Client: The target is a DUF465 domain-containing protein from Alphaproteobacteria, with the sequence: MLNRFLSLRRRHAALDAAVETEQARPAPDTLTLTRLKKEKLAVKEELITAARNRVRRKLRRSHLKYPLQGV

The starting nanobody, numbered sequentially along its chain, is: QVQLVESGGGLVQAGGSLRLSCAASGSTVRIDAMGWYRQAPGKQRDFLAVISDDGDTDYADSVKGRFTISRDNAKNTAYLQMNSLKVEDTAVYYCAAWDADDPFKVYWGQGTQVTVSS

Computed backbone of the complex, before any changes:
């Protein structure tokens, strides 16, 4: 089962690479760049929420798991 | 500060195999997940495989059964075993590593060329 946090990181990385690829073209398409940067920002906003939820879930699991994991 | 160094690329005949390596070096950076992407000329960088720090993996449908990702956490190194290579697999292969502490930080390698000849 794919973790939503990891899935968002994969998408953010792909969009980051797509922006770099378009910017490296001899004649970058400004409409494409605007769309890609907007999508990257939207994913970044979802990542902020997912990162906060990941921390909260880890804290809740730590309190629910009375014995600490071995290593 | 983190550098990813890919190796193992090259020229190979169709049906052949290659194993790529990606070593992450840097002072004290903690790496969460590592993965592989590839980019053919004029195309976007495509996801291939990812491995989490606890060993969970996922693959793009186009490479399932042919490519296997693994990692050595002690060395901060990821590997991509590529079998049954096709001409369509020709691309620059990029390693990616995700920072454990900054959810927005991905590190990219400089890429290694894989060329599959018929």
């Amino acid at each position: 089962m794919l973790n939503r946090f990891l899935s968002l990181r994969r998408r953010h990385a792909a969009l980051d690479a797509a922006v770099e690829t378009e910017q490296a073209r001899p004649a970058p398409d400004t409409l494409t760049l605007t769309r890609l940067k907007k999508e990257k920002l939207a994913v970044k906003e979802e990542l902020i929420t997912a990162a906060r939820n990941r921390v909260r879930r880890k804290l809740r699991r730590s309190h629910l798991k009375y014995p600490l994991q071995g290593v | 500060q983190v550098q990813l160094v890919e190796s193992g690329g090259g020229l190979v005949q169709a049906g052949g195999s290659l194993r790529l390596s990606c070593a992450a070096s840097g002072s004290t950076v903690r790496i969460d997940a590592m993965g592989w992407y590839r980019q053919a000329p004029g195309k976007q960088r495509d996801f291939l495989a990812v491995i989490s720090d606890d060993g969970d993996t996922d693959y793009a449908d186009s490479v399932k059964g042919r490519f296997t990702i693994s990692r050595d956490n002690a060395k901060n190194t990821a590997y991509l075993q590529m079998n049954s290579l096709k001409v369509e697999d020709t691309a620059v292969y990029y390693c990616a590593a995700w920072d454990a502490d900054d959810p927005f930080k991905v590190y990219w390698g400089q890429g290694t060329q894989v060329t599959v000849s018929s």

Consultant: All structures and binding changes here are computational predictions, not measurements.

Client: What happens with D32N, A100I and D102K?

Consultant: This variant is predicted to impair binding. In the parent sequence, D32 in CDR1 forms salt bridges with the target's R9 and R54. In CDR3, A100 grazes R9 and the D102 backbone hydrogen-bonds to it. The variant has no reliable placement, so its contacts are unknown. Removing acids and adding lysine near arginines plausibly hurts.

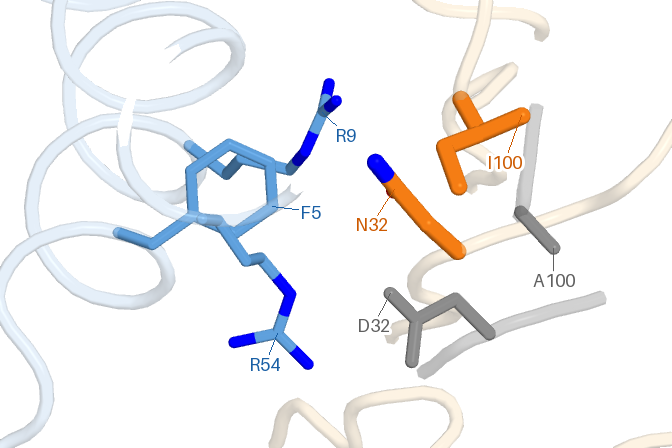
D32N and A100I near the target's F5, R9 and R54, with old side chains gray, new ones orange and target residues blue. These views use one predicted model apiece and draw its polar contacts as dashes; some don't hold up in repeat predictions, and the text doesn't count them.

Client: How about D56I, W98E and A100E?

Consultant: Predicted affinity decreases. D56 in CDR2 has no stable contact to lose, and A100 very little. W98 in CDR3, however, lies against the target's R9, R10 and A13 and hydrogen-bonds to the R9 backbone. Losing its ring is a likely cause, though the variant's position is uncertain and the mutations cannot be separated.

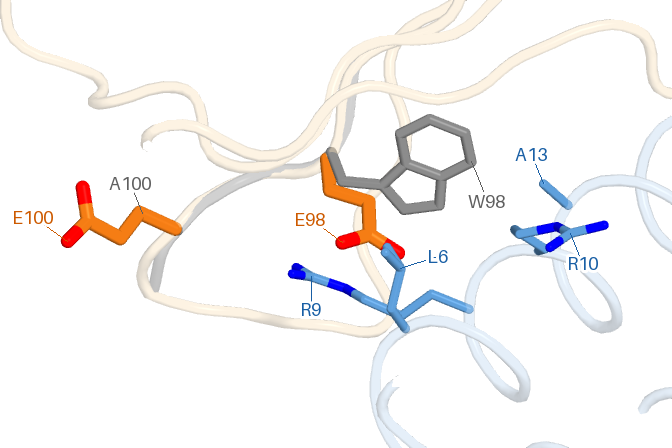
W98E and A100E overlaid on the parent's pose, near the target's L6, R9, R10 and A13.

Client: And D56M with D99T?

Consultant: The pair is predicted to impair binding, and no dependable complex emerges. D99 in CDR3 bonds to the target's R9 through its backbone, which threonine could also do, so the old contacts offer no clear explanation. Both mutations do remove negative charge from a binder facing a basic target.

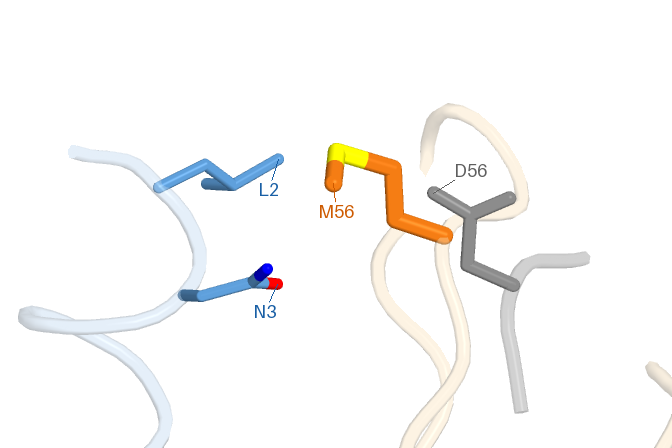
D56M near the target's L2 and N3.

Client: What do D32E, D99E and F104A do?

Consultant: They lower predicted affinity and leave the binding arrangement unresolved. Both acids keep their charge while growing longer. F104 in CDR3 nestles against the target's K44, L47 and I48, and alanine is probably too small to cover that patch, although this variant does not isolate it.

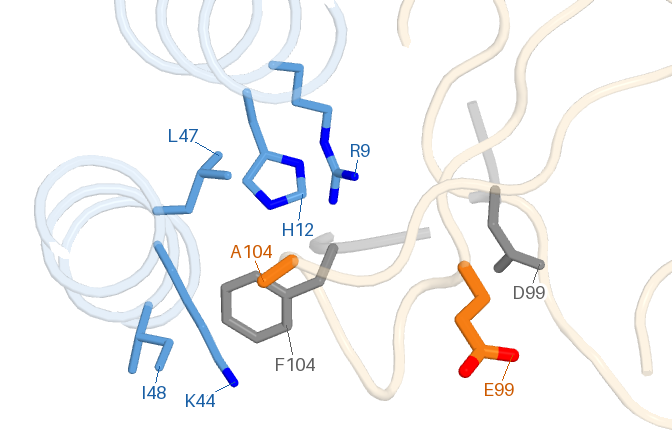
F104A and D99E near the target's R9, H12, K44, L47 and I48.

Client: What about W98E alone?

Consultant: It is predicted to impair binding, with no trustworthy placement. An acid might seem suited to the target's R9 and R10, but arginine also offers a flat face and a hydrocarbon stem. The inference is that covering those surfaces and A13 with a ring matters more here than matching charge.

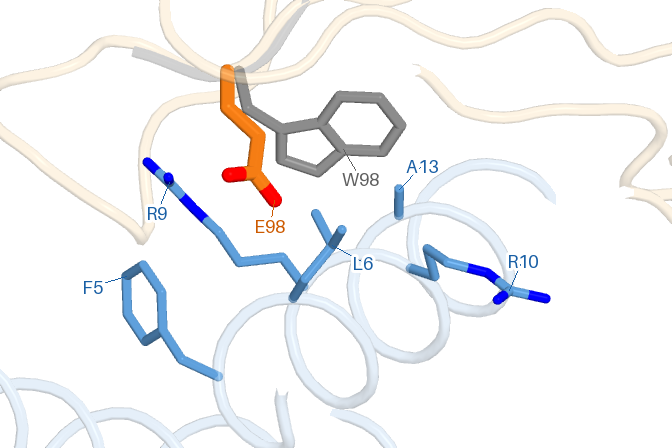
W98E overlaid on the parent's pose, near the target's F5, L6, R9, R10 and A13.

Client: How does D32P with P103L and F104Y fare?

Consultant: Predicted affinity falls, and the new contacts cannot be read. Proline at 32 cannot make the salt bridges. P103 in CDR3 normally touches the target's F5 and A51 while its backbone bonds to R9, and leucine may loosen that loop. Tyrosine adds a hydroxyl near a largely greasy patch. Any of these could contribute.

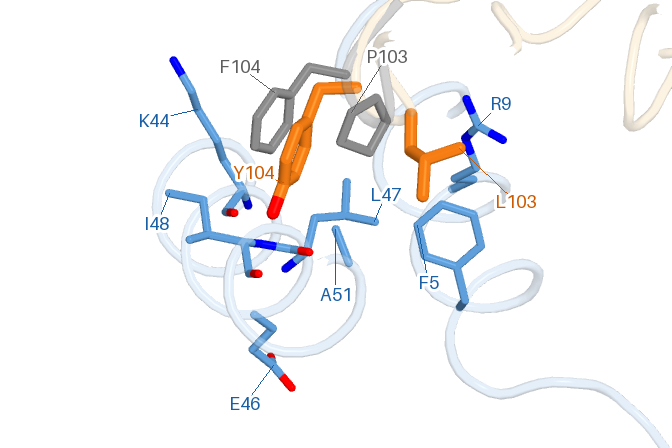
P103L and F104Y overlaid on the parent's pose, near the target's F5, R9, K44, L47, I48 and A51.

Client: And P103K by itself?

Consultant: That mutation is predicted to impair binding, again without a settled complex. Lysine puts a flexible, positive side chain where a compact ring meets the target's F5 and A51, close to R9. Lost rigidity and charge repulsion are both reasonable explanations.

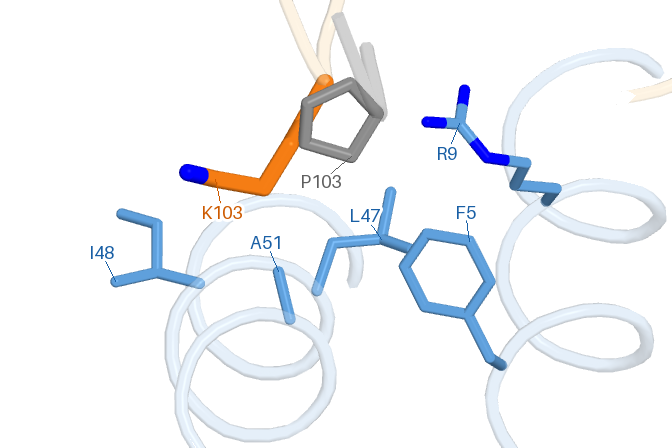
P103K near the target's F5, R9, L47, I48 and A51.

Client: What comes of D58M, P103W and F104Q?

Consultant: Predicted affinity decreases. Methionine cannot keep the salt bridge from D58 in CDR2 to the target's R10, tryptophan is far bulkier than proline, and glutamine makes position 104 polar. With the variant's placement in doubt, I cannot apportion the loss.

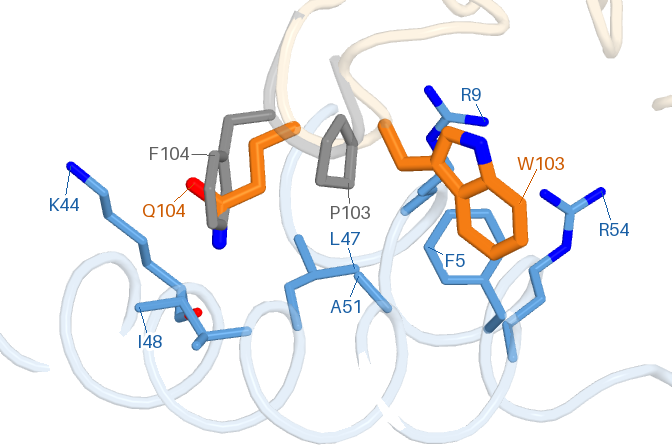
P103W and F104Q overlaid on the parent's pose, near the target's F5, R9, K44, L47, I48 and A51.

Client: What about D58S with F104L?

Consultant: This variant is predicted to improve binding and becomes the parent sequence. S58 gives up the salt bridge to the target's R10 and touches L2 instead. L104 stays hydrophobic and still meets K44 and L47, though not I48. These contacts do not obviously explain the gain, but they suggest that neither original side chain is indispensable.

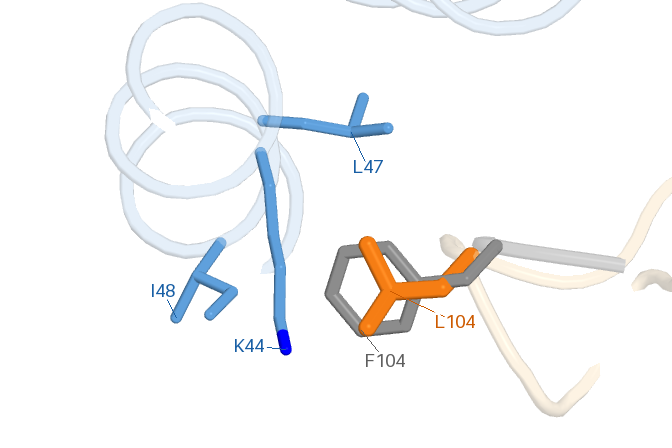
F104L near the target's K44, L47 and I48.

Client: From there, what do D32E, S58D and W98F do?

Consultant: Predicted affinity increases, so all three carry forward. E32 keeps the salt bridges to the target's R9 and R54, and D58 restores the one to R10. F98 loses tryptophan's hydrogen bond but rests against R9 and R10. Elsewhere, the binder's A33 now meets L6, and its K105 backbone bonds to R9. The smaller ring may let the loops settle closer, but no mutation earns the credit alone.

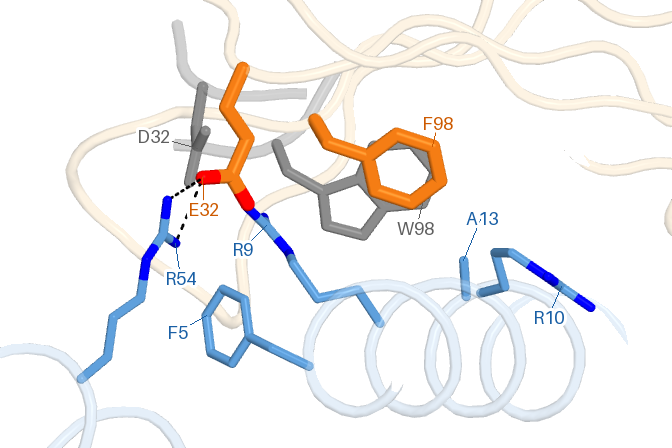
W98F and D32E near the target's F5, R9, R10, A13 and R54.

Client: And A100E on its own?

Consultant: It is predicted to improve binding and joins the parent sequence. A100 makes no lasting contact in this background, whereas glutamate just reaches the target's R54 and K58. Loose attraction to those positive charges is a plausible reason. The earlier variant containing A100E also carried W98E, which may have masked any benefit.

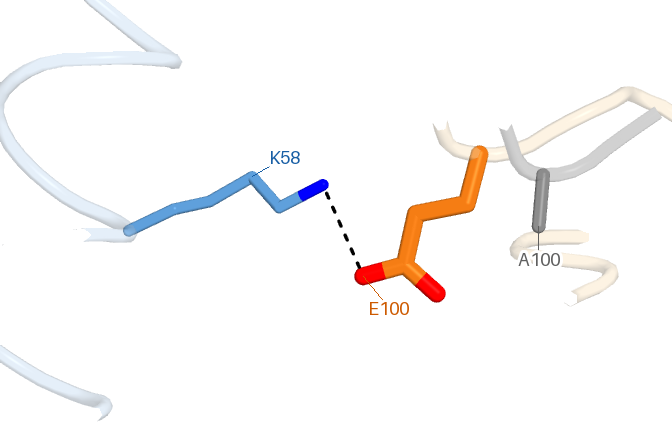
A100E near the target's K58.

Client: How does D56M fare alone?

Consultant: Predicted affinity drops, so the parent sequence stays. D56 only skims the target's M1 and L2, while methionine makes fuller contact with M1. The binder's V50 gains contact with L6 as E32 loses it. This reshuffling does not clearly account for the decrease, but it shows that a new hydrophobic contact need not help.

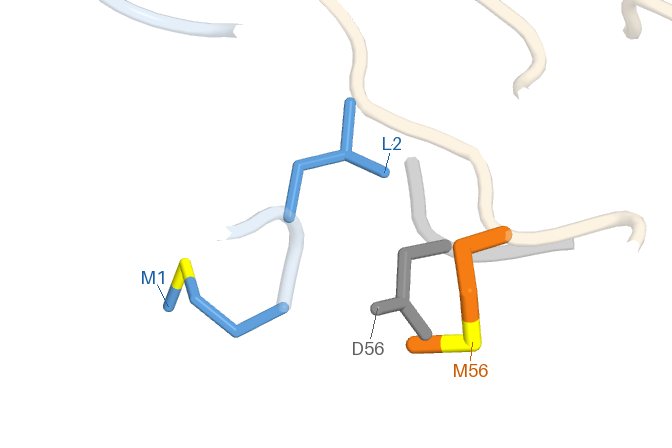
D56M near the target's M1 and L2.

Client: What does S52F do?

Consultant: It is predicted to impair binding severely. S52 in CDR2 lightly brushes the target's L2 and L6. Those leucines might look like good partners for phenylalanine, yet the variant finds no convincing fit. There may be too little room for a ring.

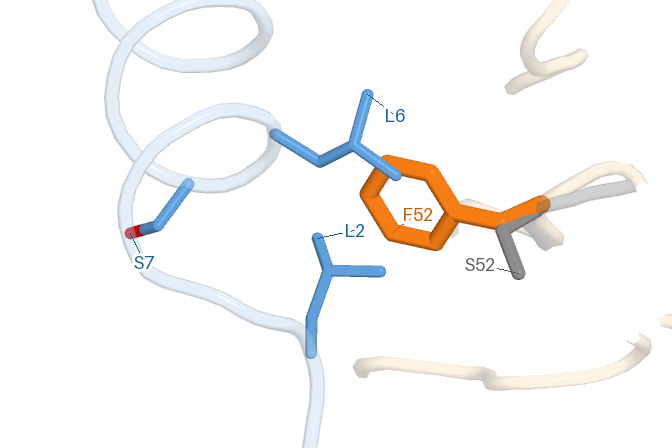
S52F overlaid on the parent's pose, near the target's L2, L6 and S7.

Client: And S52W?

Consultant: Predicted affinity again decreases sharply, with no reliable complex. Tryptophan is larger still, which supports the idea of crowding beside the target's L2 and L6. Light contact does not necessarily mean spare space.

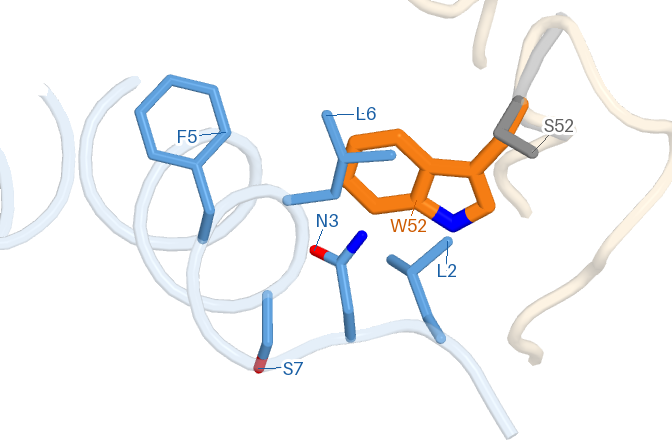
S52W overlaid on the parent's pose, near the target's L2, N3, F5, L6 and S7.

Client: What about D56M, D99T and L104F together?

Consultant: The combination is predicted to improve binding and becomes the parent sequence. M56 lies against the target's M1 and L2, and T99 preserves the backbone bond to R9. Where L104 by now meets only K44, phenylalanine reaches L47 and I48 too, although the binder's P103 loses A51. Fuller coverage of that patch may help, but it is not isolated. D56M is unfavorable alone, as it is with D99T in the starting sequence, so context evidently matters.

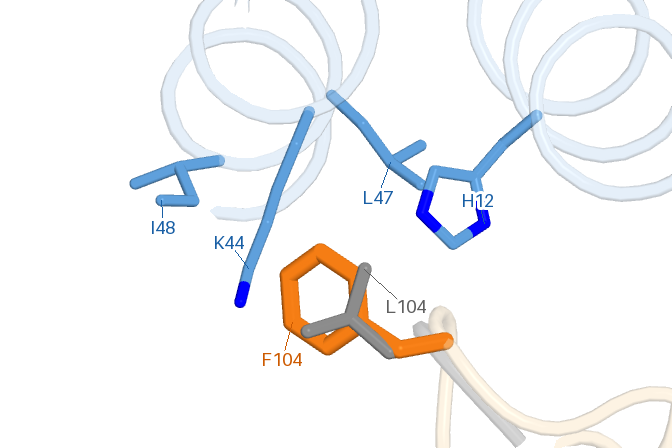
L104F near the target's H12, K44, L47 and I48.

Client: How do S52T, D58Q and F98S fare?

Consultant: They are predicted to impair binding greatly, leaving no credible placement. Threonine adds a branch at the apparently tight position 52. Glutamine lacks the charge with which D58, also touching the target's L2, pairs with R10. Serine removes the ring lying across R9, R10 and A13. That last loss echoes W98E, but all three may contribute.

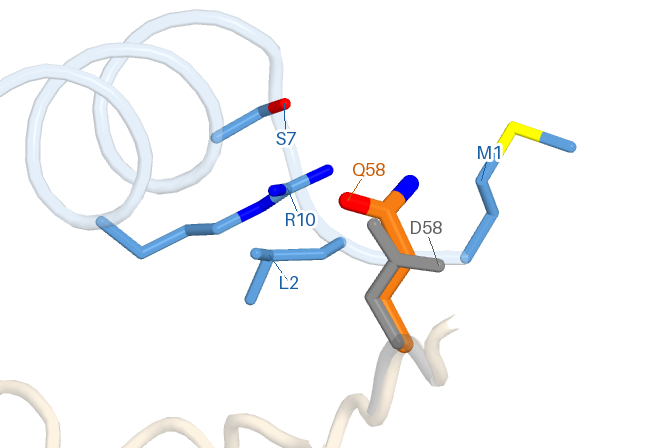
D58Q overlaid on the parent's pose, near the target's M1, L2, S7 and R10.

Client: Which design is best overall?

Consultant: The one carrying D32E, D56M, W98F, D99T and A100E, with positions 58 and 104 back at their original residues. Its predicted affinity is far higher than at the start, and its interface is modelled with confidence.

Its sequence is: QVQLVESGGGLVQAGGSLRLSCAASGSTVRIEAMGWYRQAPGKQRDFLAVISDDGMTDYADSVKGRFTISRDNAKNTAYLQMNSLKVEDTAVYYCAAFTEDDPFKVYWGQGTQVTVSS

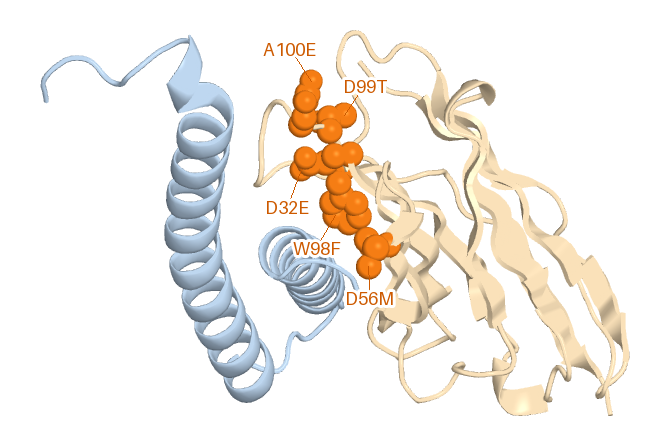
The whole final complex, with the target pale blue, the binder pale orange and side chains that differ from the start as orange spheres.

Client: So what does this target want from a binder?

Consultant: The predictions favor a binder built around the target's R9 and R10. That means an acid at binder position 32 for R9 and R54, an aromatic ring at 98, and a CDR3 backbone that bonds to R9 through 99, 102, 103 and 105. Aspartate at 58 pairs with R10, though serine can be tolerated, and glutamate at 100 suits the basic edge near R54 and K58.

They also favor proline at 103 against the target's F5, and a sizeable hydrophobic residue at 104 for K44, L47 and I48. Methionine at 56 covers M1 and L2 but appears in an improved variant only in combination. The binder's framework residues Y37, Q39, R45, F47 and W108 line the target helix from R10 to T21, though their importance is untested.

The predictions argue against bulky rings at 52, lysine at 103 and glutamate at 98, and, less directly, against removing the acid at 32 or making 104 tiny or polar.